# Substitutions in a minibinder against the exodeoxyribonuclease VII small subunit

The starting design was a 91-residue minibinder that laid two helices against the largely helical small subunit of Helicobacter exodeoxyribonuclease VII. All structures and binding outcomes described here were computed, not measured.

Target sequence: MEVVEEISFEKRIDKIKDILNKLNAQNLNLKEGLNLYKEGMTELKDAQKMLEDAQIQYQELQLHNFQDKE

Starting binder sequence: GEEEEEEETQAKALKLLTKVLKTGIKHIEKSLKKLRKNPTLKAIRKLRRILKVIIRVASTALAAIESGSEEALEEVEELAEEFEEELEEIQ

The two are predicted to dock like this:
Amino acid sequence: MEVVEEISFEKRIDKIKDILNKLNAQNLNLKEGLNLYKEGMTELKDAQKMLEDAQIQYQELQLHNFQDKE
Amino acid sequence: GEEEEEEETQAKALKLLTKVLKTGIKHIEKSLKKLRKNPTLKAIRKLRRILKVIIRVASTALAAIESGSEEALEEVEELAEEFEEELEEIQ
Repeated sequence: MEVVEEISFEKRIDKIKDILNKLNAQNLNLKEGLNLYKEGMTELKDAQKMLEDAQIQYQELQLHNFQDKE
Repeated sequence: GEEEEEEETQAKALKLLTKVLKTGIKHIEKSLKKLRKNPTLKAIRKLRRILKVIIRVASTALAAIESGSEEALEEVEELAEEFEEELEEIQ
């Protein structure tokens, strides 16, 4: 499993889409499906954290931009 | 009315979980396209809210399936129907 260290938000979403494809496979048992689903939830939570960081950066930029325009 | 009720219930559960993720990804991509075109704080907040709803519903669905409770599974079905409306309101 070579998930690259440079995981971006979009790459995490792409991984969830790959997980969805595996969940649609025929003959998938519940245990395999739950493990795939938990992987998808981990990617969602990581993506959420990336957005929290981005929101903080944008709030800081809005504060700086507001000060400059005064 | 088959004797394989547990396997049929497990297949239903997997389909519900898959539907939750599939619906969630569709809305994430819609919101992400808007964010890329116009990277504003408002667009980030909308995408964050969409993810928050998806994670809440996904976590509830997982817990319900792992509990084995029929009442919890009914809750997941109701959540899955309300889920898409909630996401559309955020957009």

The binder's first helix ran along the target from Phe9 to Tyr37, and its second from Leu30 to Gln59. Contacts were mostly hydrophobic, with salt bridges to target Glu10, Lys17, Lys38 and Glu52. Each variant was made from, and compared with, the best design so far, called the reference.

## I54M and I65V

With I54M and I65V, the modelled interface deteriorated. Binder Ile54 had packed against target Leu44, and Ile65 against target Leu30 and Leu34. The variant could not be placed reliably on the target, so its contacts offered no explanation.

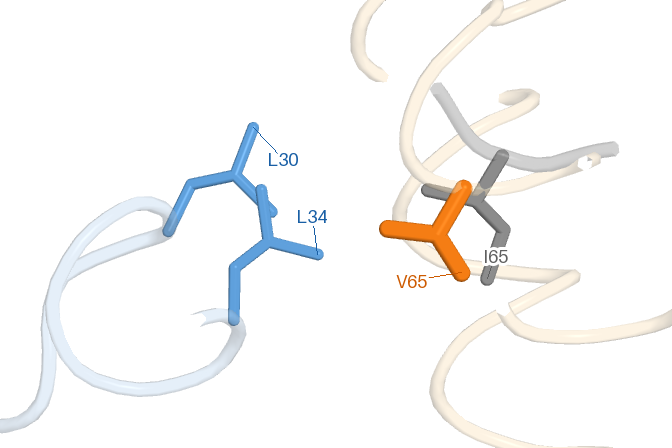
I65V beside target Leu30 and Leu34, with the old side chain in gray, the new in orange and target residues in blue. Throughout, dashed lines are the polar contacts of just the one model drawn; the discussion ignores those that don't recur across predictions.

## A11K and K26E

A11K with K26E was predicted to improve binding and became the reference. Binder Ala11 had made no stable contact, whereas lysine reached target Asn29 and Leu30, plausibly because its long aliphatic stem spanned the gap. Binder position 26 stayed clear of the target, although a contribution from its charge reversal could not be excluded.

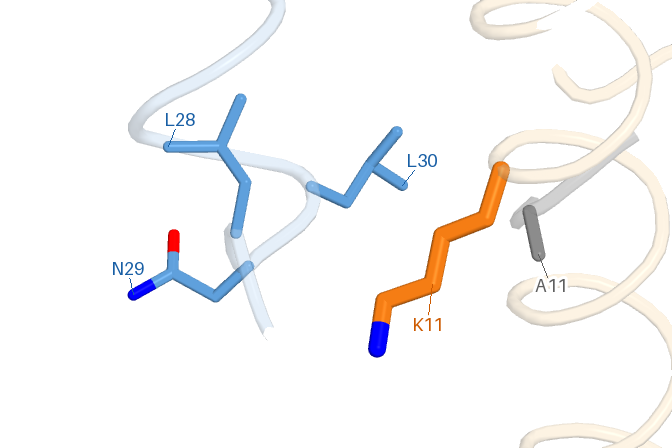
A11K with target Leu28, Asn29 and Leu30.

## R45L and I54T

The modelled interface improved again with R45L and I54T, and both were carried forward. Binder Arg45 had grazed target Gln55 and Gln59, while leucine packed against Gln55. Thr54 retained little of isoleucine's contact with target Leu44, but binder Leu21 gained target Ile16. The helices may have settled more favorably, though neither substitution could be credited alone.

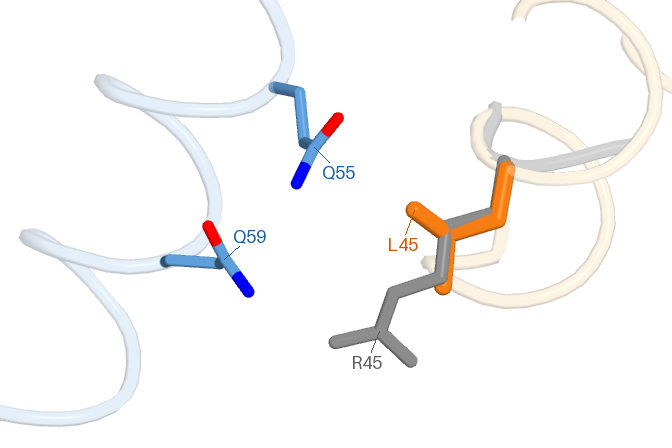
R45L with target Gln55 and Gln59.

## R36K and R48K

R36K with R48K ranked level with the reference and was not kept. Binder Lys36 preserved the salt bridge to target Glu10. Lys48 still packed on target Leu51 and hydrogen-bonded to Gln55, but lost the salt bridge to Glu52 at no evident net cost.

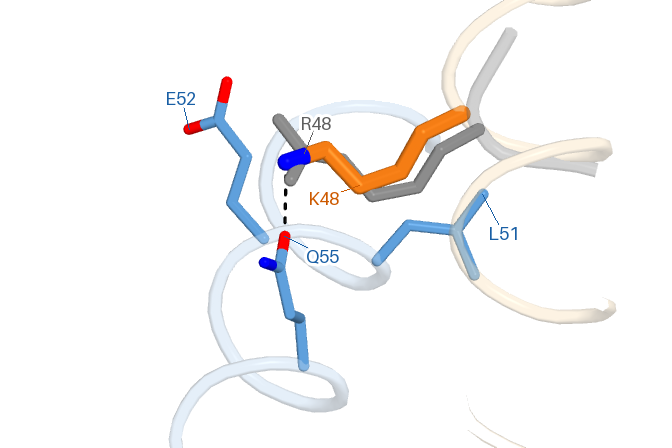
R48K with target Leu51, Glu52 and Gln55.

## R36K and L51V

Paired with L51V, R36K ranked higher, and this variant became the reference. The salt bridge to target Glu10 again survived. Binder Leu51 had contacted target Phe9 and Leu51; valine contacted target Gln48 and Leu51 instead. Since R36K had brought no gain in the previous pairing, a better fit of the shorter valine between the helices was the likelier, though unproven, cause.

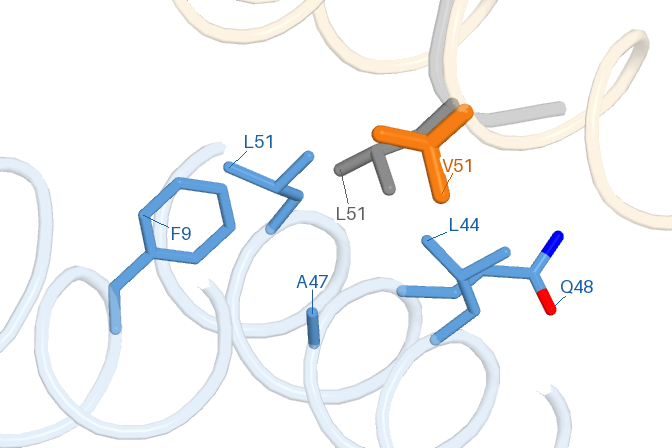
L51V with target Phe9, Gln48 and Leu51.

## I25V and R48K

I25V and R48K left predicted binding essentially unchanged. One methyl group smaller, binder Val25 lost target Ile13 but held Ile16, Lys17 and Leu20, apparently enough to cover this patch. Binder Lys48 again gave up the salt bridge to target Glu52.

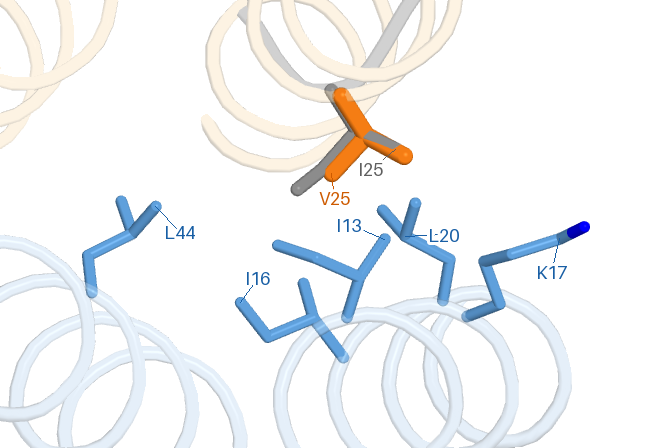
I25V with target Ile13, Ile16, Lys17 and Leu20.

## T18Q and L45Y

T18Q with L45Y was predicted to impair binding severely. Binder Gln18 kept threonine's packing against target Leu23 and added a hydrogen bond to Asn24. Tyr45, like the leucine in this reference, only brushed target Gln55. Binder Leu14 lost target Leu28, but these small shifts did not explain so large a decline.

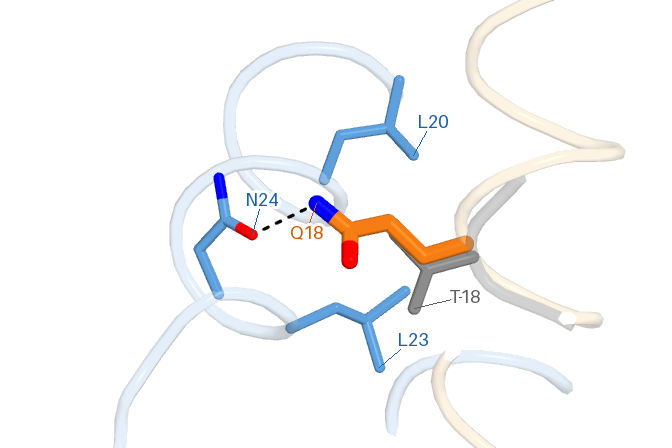
T18Q with target Leu20, Leu23 and Asn24.

## E2A and E4A

E2A and E4A made no appreciable difference to the ranking. They removed two negative charges near the binder's amino terminus, where neither the glutamates nor the alanines engaged the target.

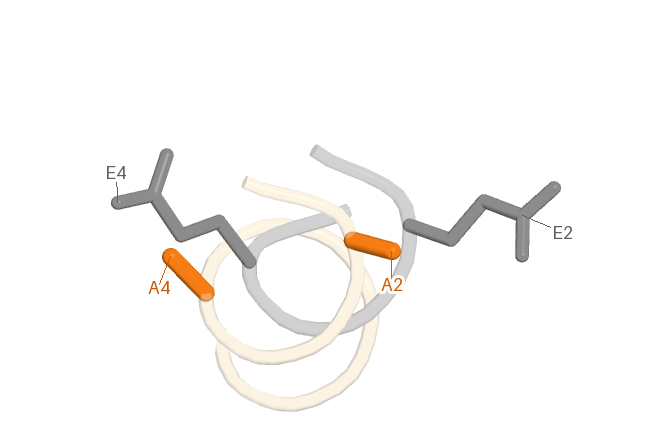
E2A and E4A, with no target residue near enough to be drawn.

## K22E and S59A

The modelled interface held steady with K22E and S59A. Binder Glu22 packed on target Leu20 as lysine had, presumably through its methylene groups, and added a hydrogen bond to Asn24. Serine and alanine at binder position 59 both lay at the fringe of target Met41.

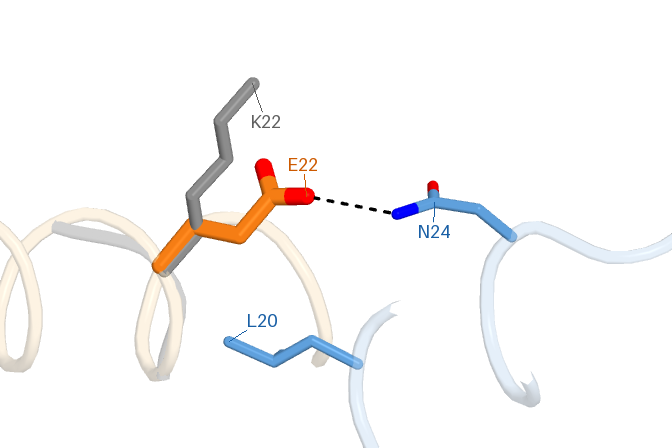
K22E with target Leu20 and Asn24.

## K22E and I65V

K22E with I65V also ranked alongside the reference. Binder Glu22 kept target Leu20, this time without bonding to Asn24. Binder Ile65 no longer had a stable contact in the reference, and valine only skimmed target Leu30 and Leu34. This tolerance cast suspicion on I54M for the earlier decline, although the background had since changed.

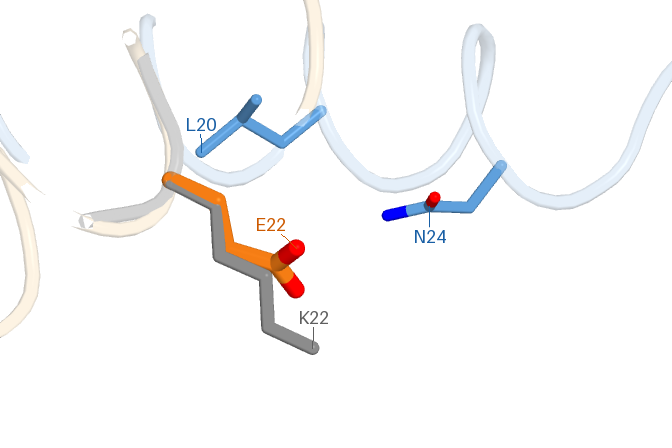
K22E with target Leu20 and Asn24.

## N38R and R48K

Predicted binding neither rose nor fell with N38R and R48K. Binder position 38, in the loop between the interface helices, did not engage the target with either side chain. Lys48 kept target Leu51 and Gln55 but not Glu52. Binder Leu14 lost target Leu28 here too, so that loss alone was unlikely to explain a decline.

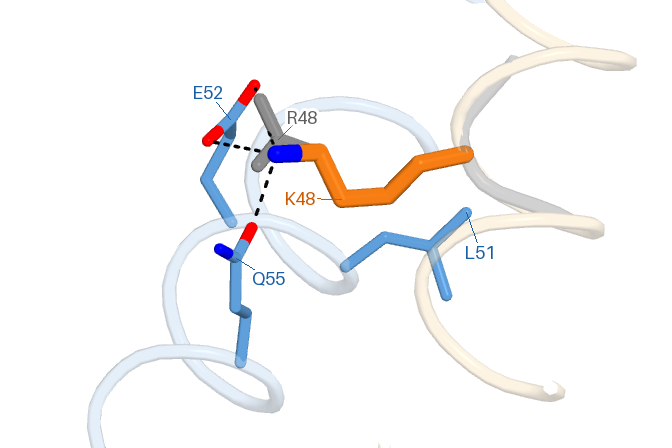
R48K with target Leu51, Glu52 and Gln55.

## A58H and A61N

A58H and A61N ranked lower than the reference. Binder Ala58 had packed against target Tyr37 and Met41, with a backbone hydrogen bond to Tyr37. Histidine still contacted both and hydrogen-bonded to the tyrosine, but Asn61 lost alanine's marginal contact with that residue. Binder Leu21 also left target Tyr37 as Leu14 gained it, suggesting that larger polar groups disturbed the packing around the ring.

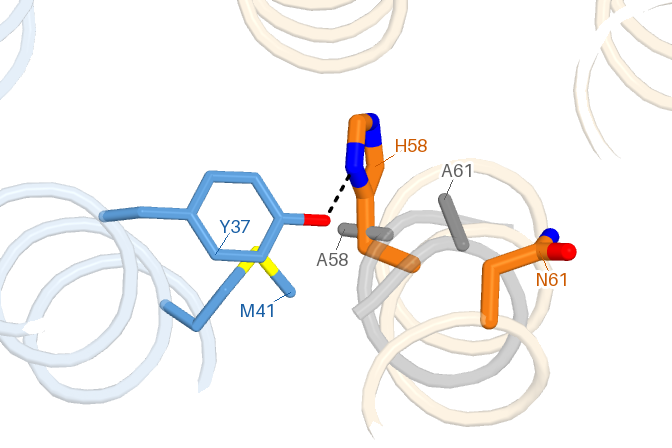
A58H and A61N with target Tyr37 and Met41.

## E7K and I25V

E7K with I25V left the ranking about where it was. Binder position 7 had no stable partner with either charge. Val25 once more released target Ile13 while retaining Ile16, Lys17 and Leu20, supporting the view that either branched residue suited the site.

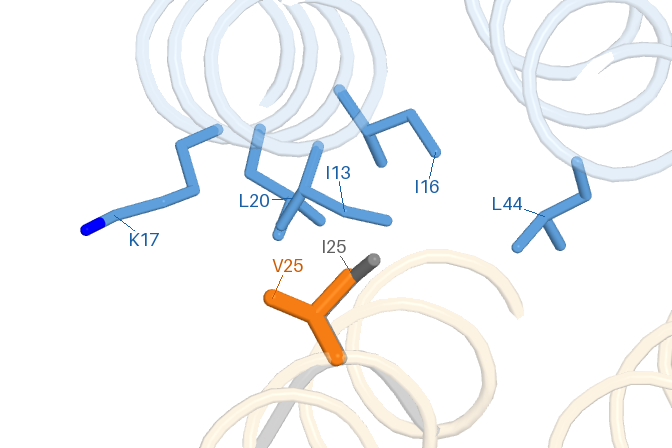
I25V with target Ile13, Ile16, Lys17 and Leu20.

## L32Y and K36R

L32Y and K36R had little effect on predicted binding. Binder Tyr32 kept leucine's contacts with target Phe9 and Glu10 and extended to Ile13, while Arg36 maintained the salt bridge to Glu10. Binder Ile25 and Glu29 stopped packing on target Lys17, perhaps offsetting the ring's added reach.

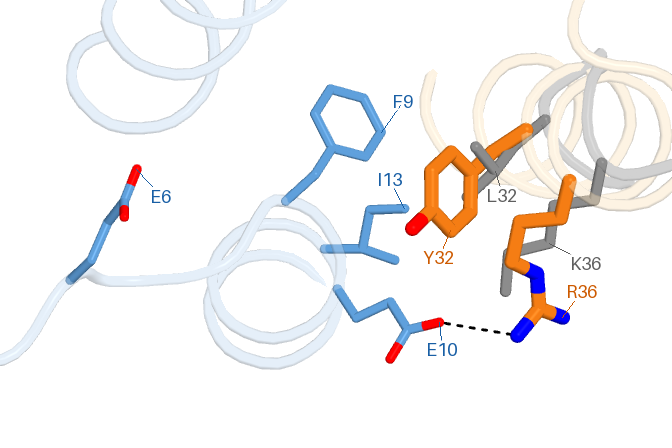
L32Y and K36R with target Phe9, Glu10 and Ile13.

## R48K and I65V

Together, R48K and I65V matched the reference. Binder Lys48 now reproduced all of arginine's contacts, including the salt bridge to target Glu52, and Val65 lightly touched target Leu30 and Leu34. Lysine variants thus ranked alike with or without that bridge.

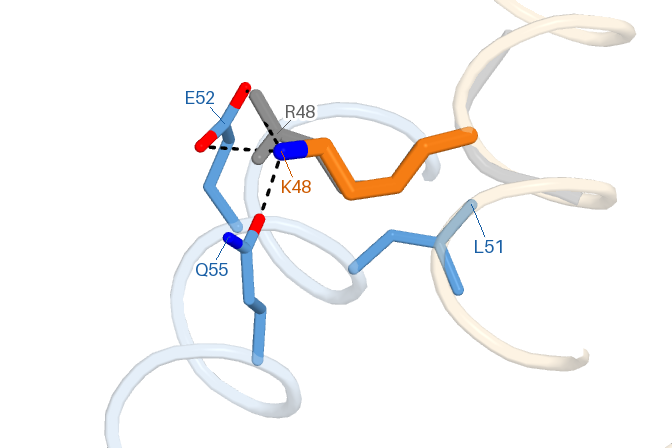
R48K with target Leu51, Glu52 and Gln55.

## T18V and L32V

The modelled interface deteriorated sharply with T18V and L32V. Binder Val18 still met target Leu23, and Val32 still met target Phe9 and Glu10, so the contacts did not account for the result. Valine might have filled position 32 less well than leucine or tyrosine, or the Thr18 hydroxyl might have mattered; the pairing could not distinguish these possibilities.

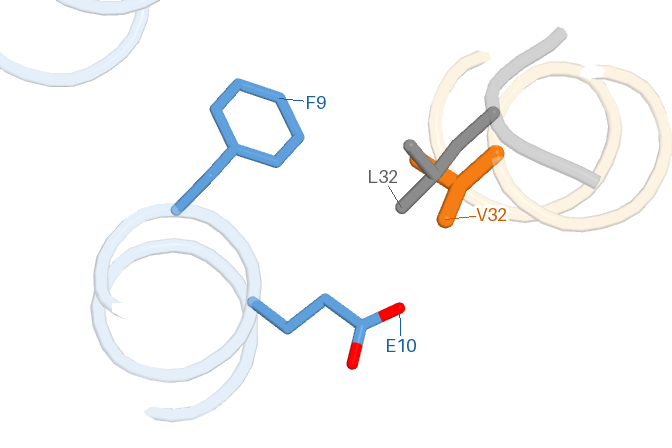
L32V with target Phe9 and Glu10.

## R48Y and S59V

R48Y with S59V produced no clear change in rank. Binder Tyr48 packed along target Gln48, Leu51 and Glu52, replacing the salt bridge to Glu52 with a hydrogen bond and losing Gln55. Binder Val59 remained peripheral, near target Tyr37 and Met41. Position 48 therefore seemed not to need a positive charge.

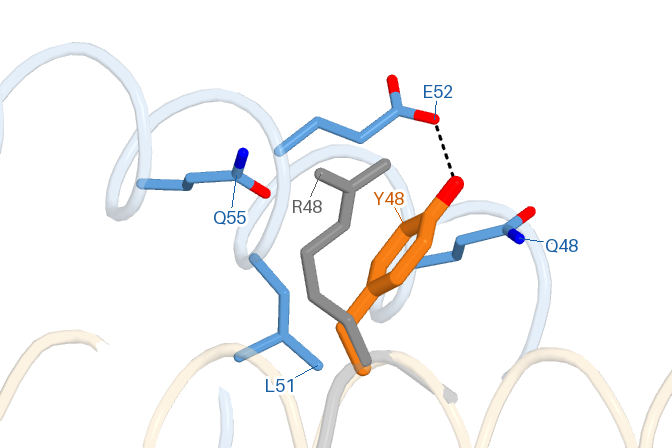
R48Y with target Gln48, Leu51, Glu52 and Gln55.

## L14Y and E66W

L14Y and E66W ranked far lower. Binder Leu14 had rested against target Leu28 and Gly33; tyrosine also reached Leu23, Leu30 and Tyr37 and formed new hydrogen bonds. However, Trp66 lost glutamate's salt bridge to target Lys38 and found no other partner, and binder Ala58 lost its backbone bond to target Tyr37. Crowding by the new tyrosine, the missing charge pair, or both could have been responsible.

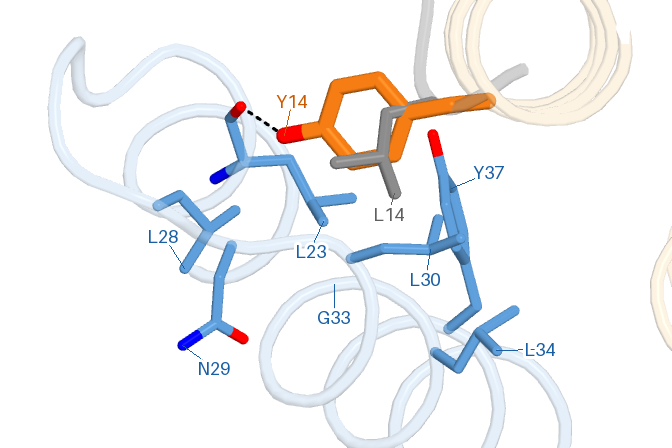
L14Y with target Leu23, Leu28, Leu30, Gly33 and Tyr37.

## I28M and L41Y

I28M with L41Y was predicted to impair binding greatly. Binder Ile28 had packed on target Phe9 and Ile13, whereas methionine left Phe9 and reached Leu44. Binder Tyr41 kept leucine's contact with target Tyr58 and added hydrogen bonds to Gln55 and Gln59. These bonds may have repaid little on glutamines that water could already satisfy, while the flexible methionine may have fitted the hydrophobic patch less well.

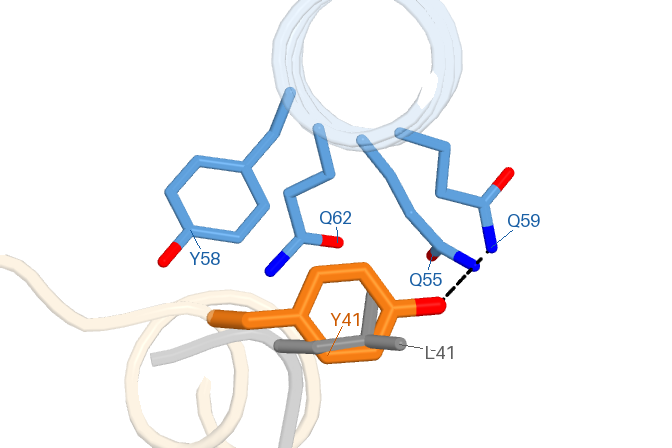
L41Y with target Gln55, Tyr58 and Gln59.

## The final design and the target's preferences

The best design overall was the R36K and L51V variant, which also carried A11K, K26E, R45L and I54T. It ranked far higher than the starting design, and its interface was predicted with confidence.

Final binder sequence: GEEEEEEETQKKALKLLTKVLKTGIEHIEKSLKKLKKNPTLKAILKLRRIVKVTIRVASTALAAIESGSEEALEEVEELAEEFEEELEEIQ

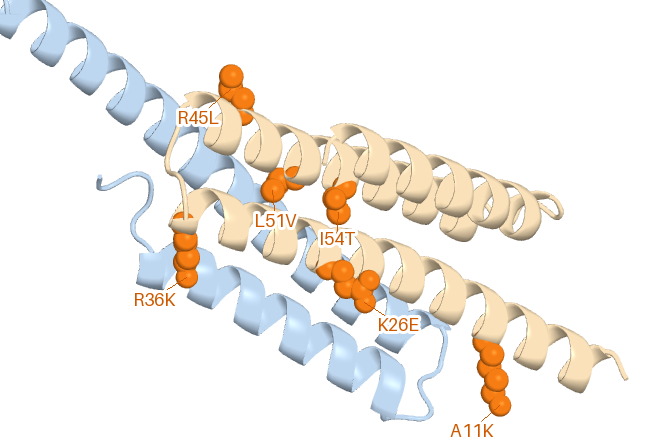
The final complex, with the target in pale blue, the binder in pale orange and side chains that differ from the start as orange spheres.

The predictions favored an extended aliphatic surface across both binder helices. On the first, Leu14 and Leu17 met target Leu28, Gly33 and Tyr37, while Leu21, Ile25, Ile28 and Leu32 covered target Phe9, Ile13, Ile16 and Leu20. On the second, Leu41, Ile44, Leu47, Val51, Ile55 and Leu62 lined the target from Tyr58 back to Tyr37, with the small Ala58 against target Tyr37 and Met41. Several of these were never varied, so their importance was inferred from contacts alone.

Complementary charges flanked this surface: binder Lys36 or Arg36 against target Glu10, Glu29 against target Lys17, and Glu66 against target Lys38. Binder position 48 accepted arginine, lysine or tyrosine, position 25 isoleucine or valine, and position 32 leucine or tyrosine. Positions 2, 4, 7, 22, 38, 59 and 65 tolerated the substitutions tried.

The predictions favored retaining binder Thr18, since both variants that replaced it fell steeply. They also argued against bulkier residues at positions 14, 41, 45, 58 and 61, methionine at 28 or 54, valine at 32 and tryptophan at 66, although each was tested only in a pair. New hydrogen bonds appeared in several of the poorest variants, so close hydrophobic fit seemed a better guide for this target than added polar contacts.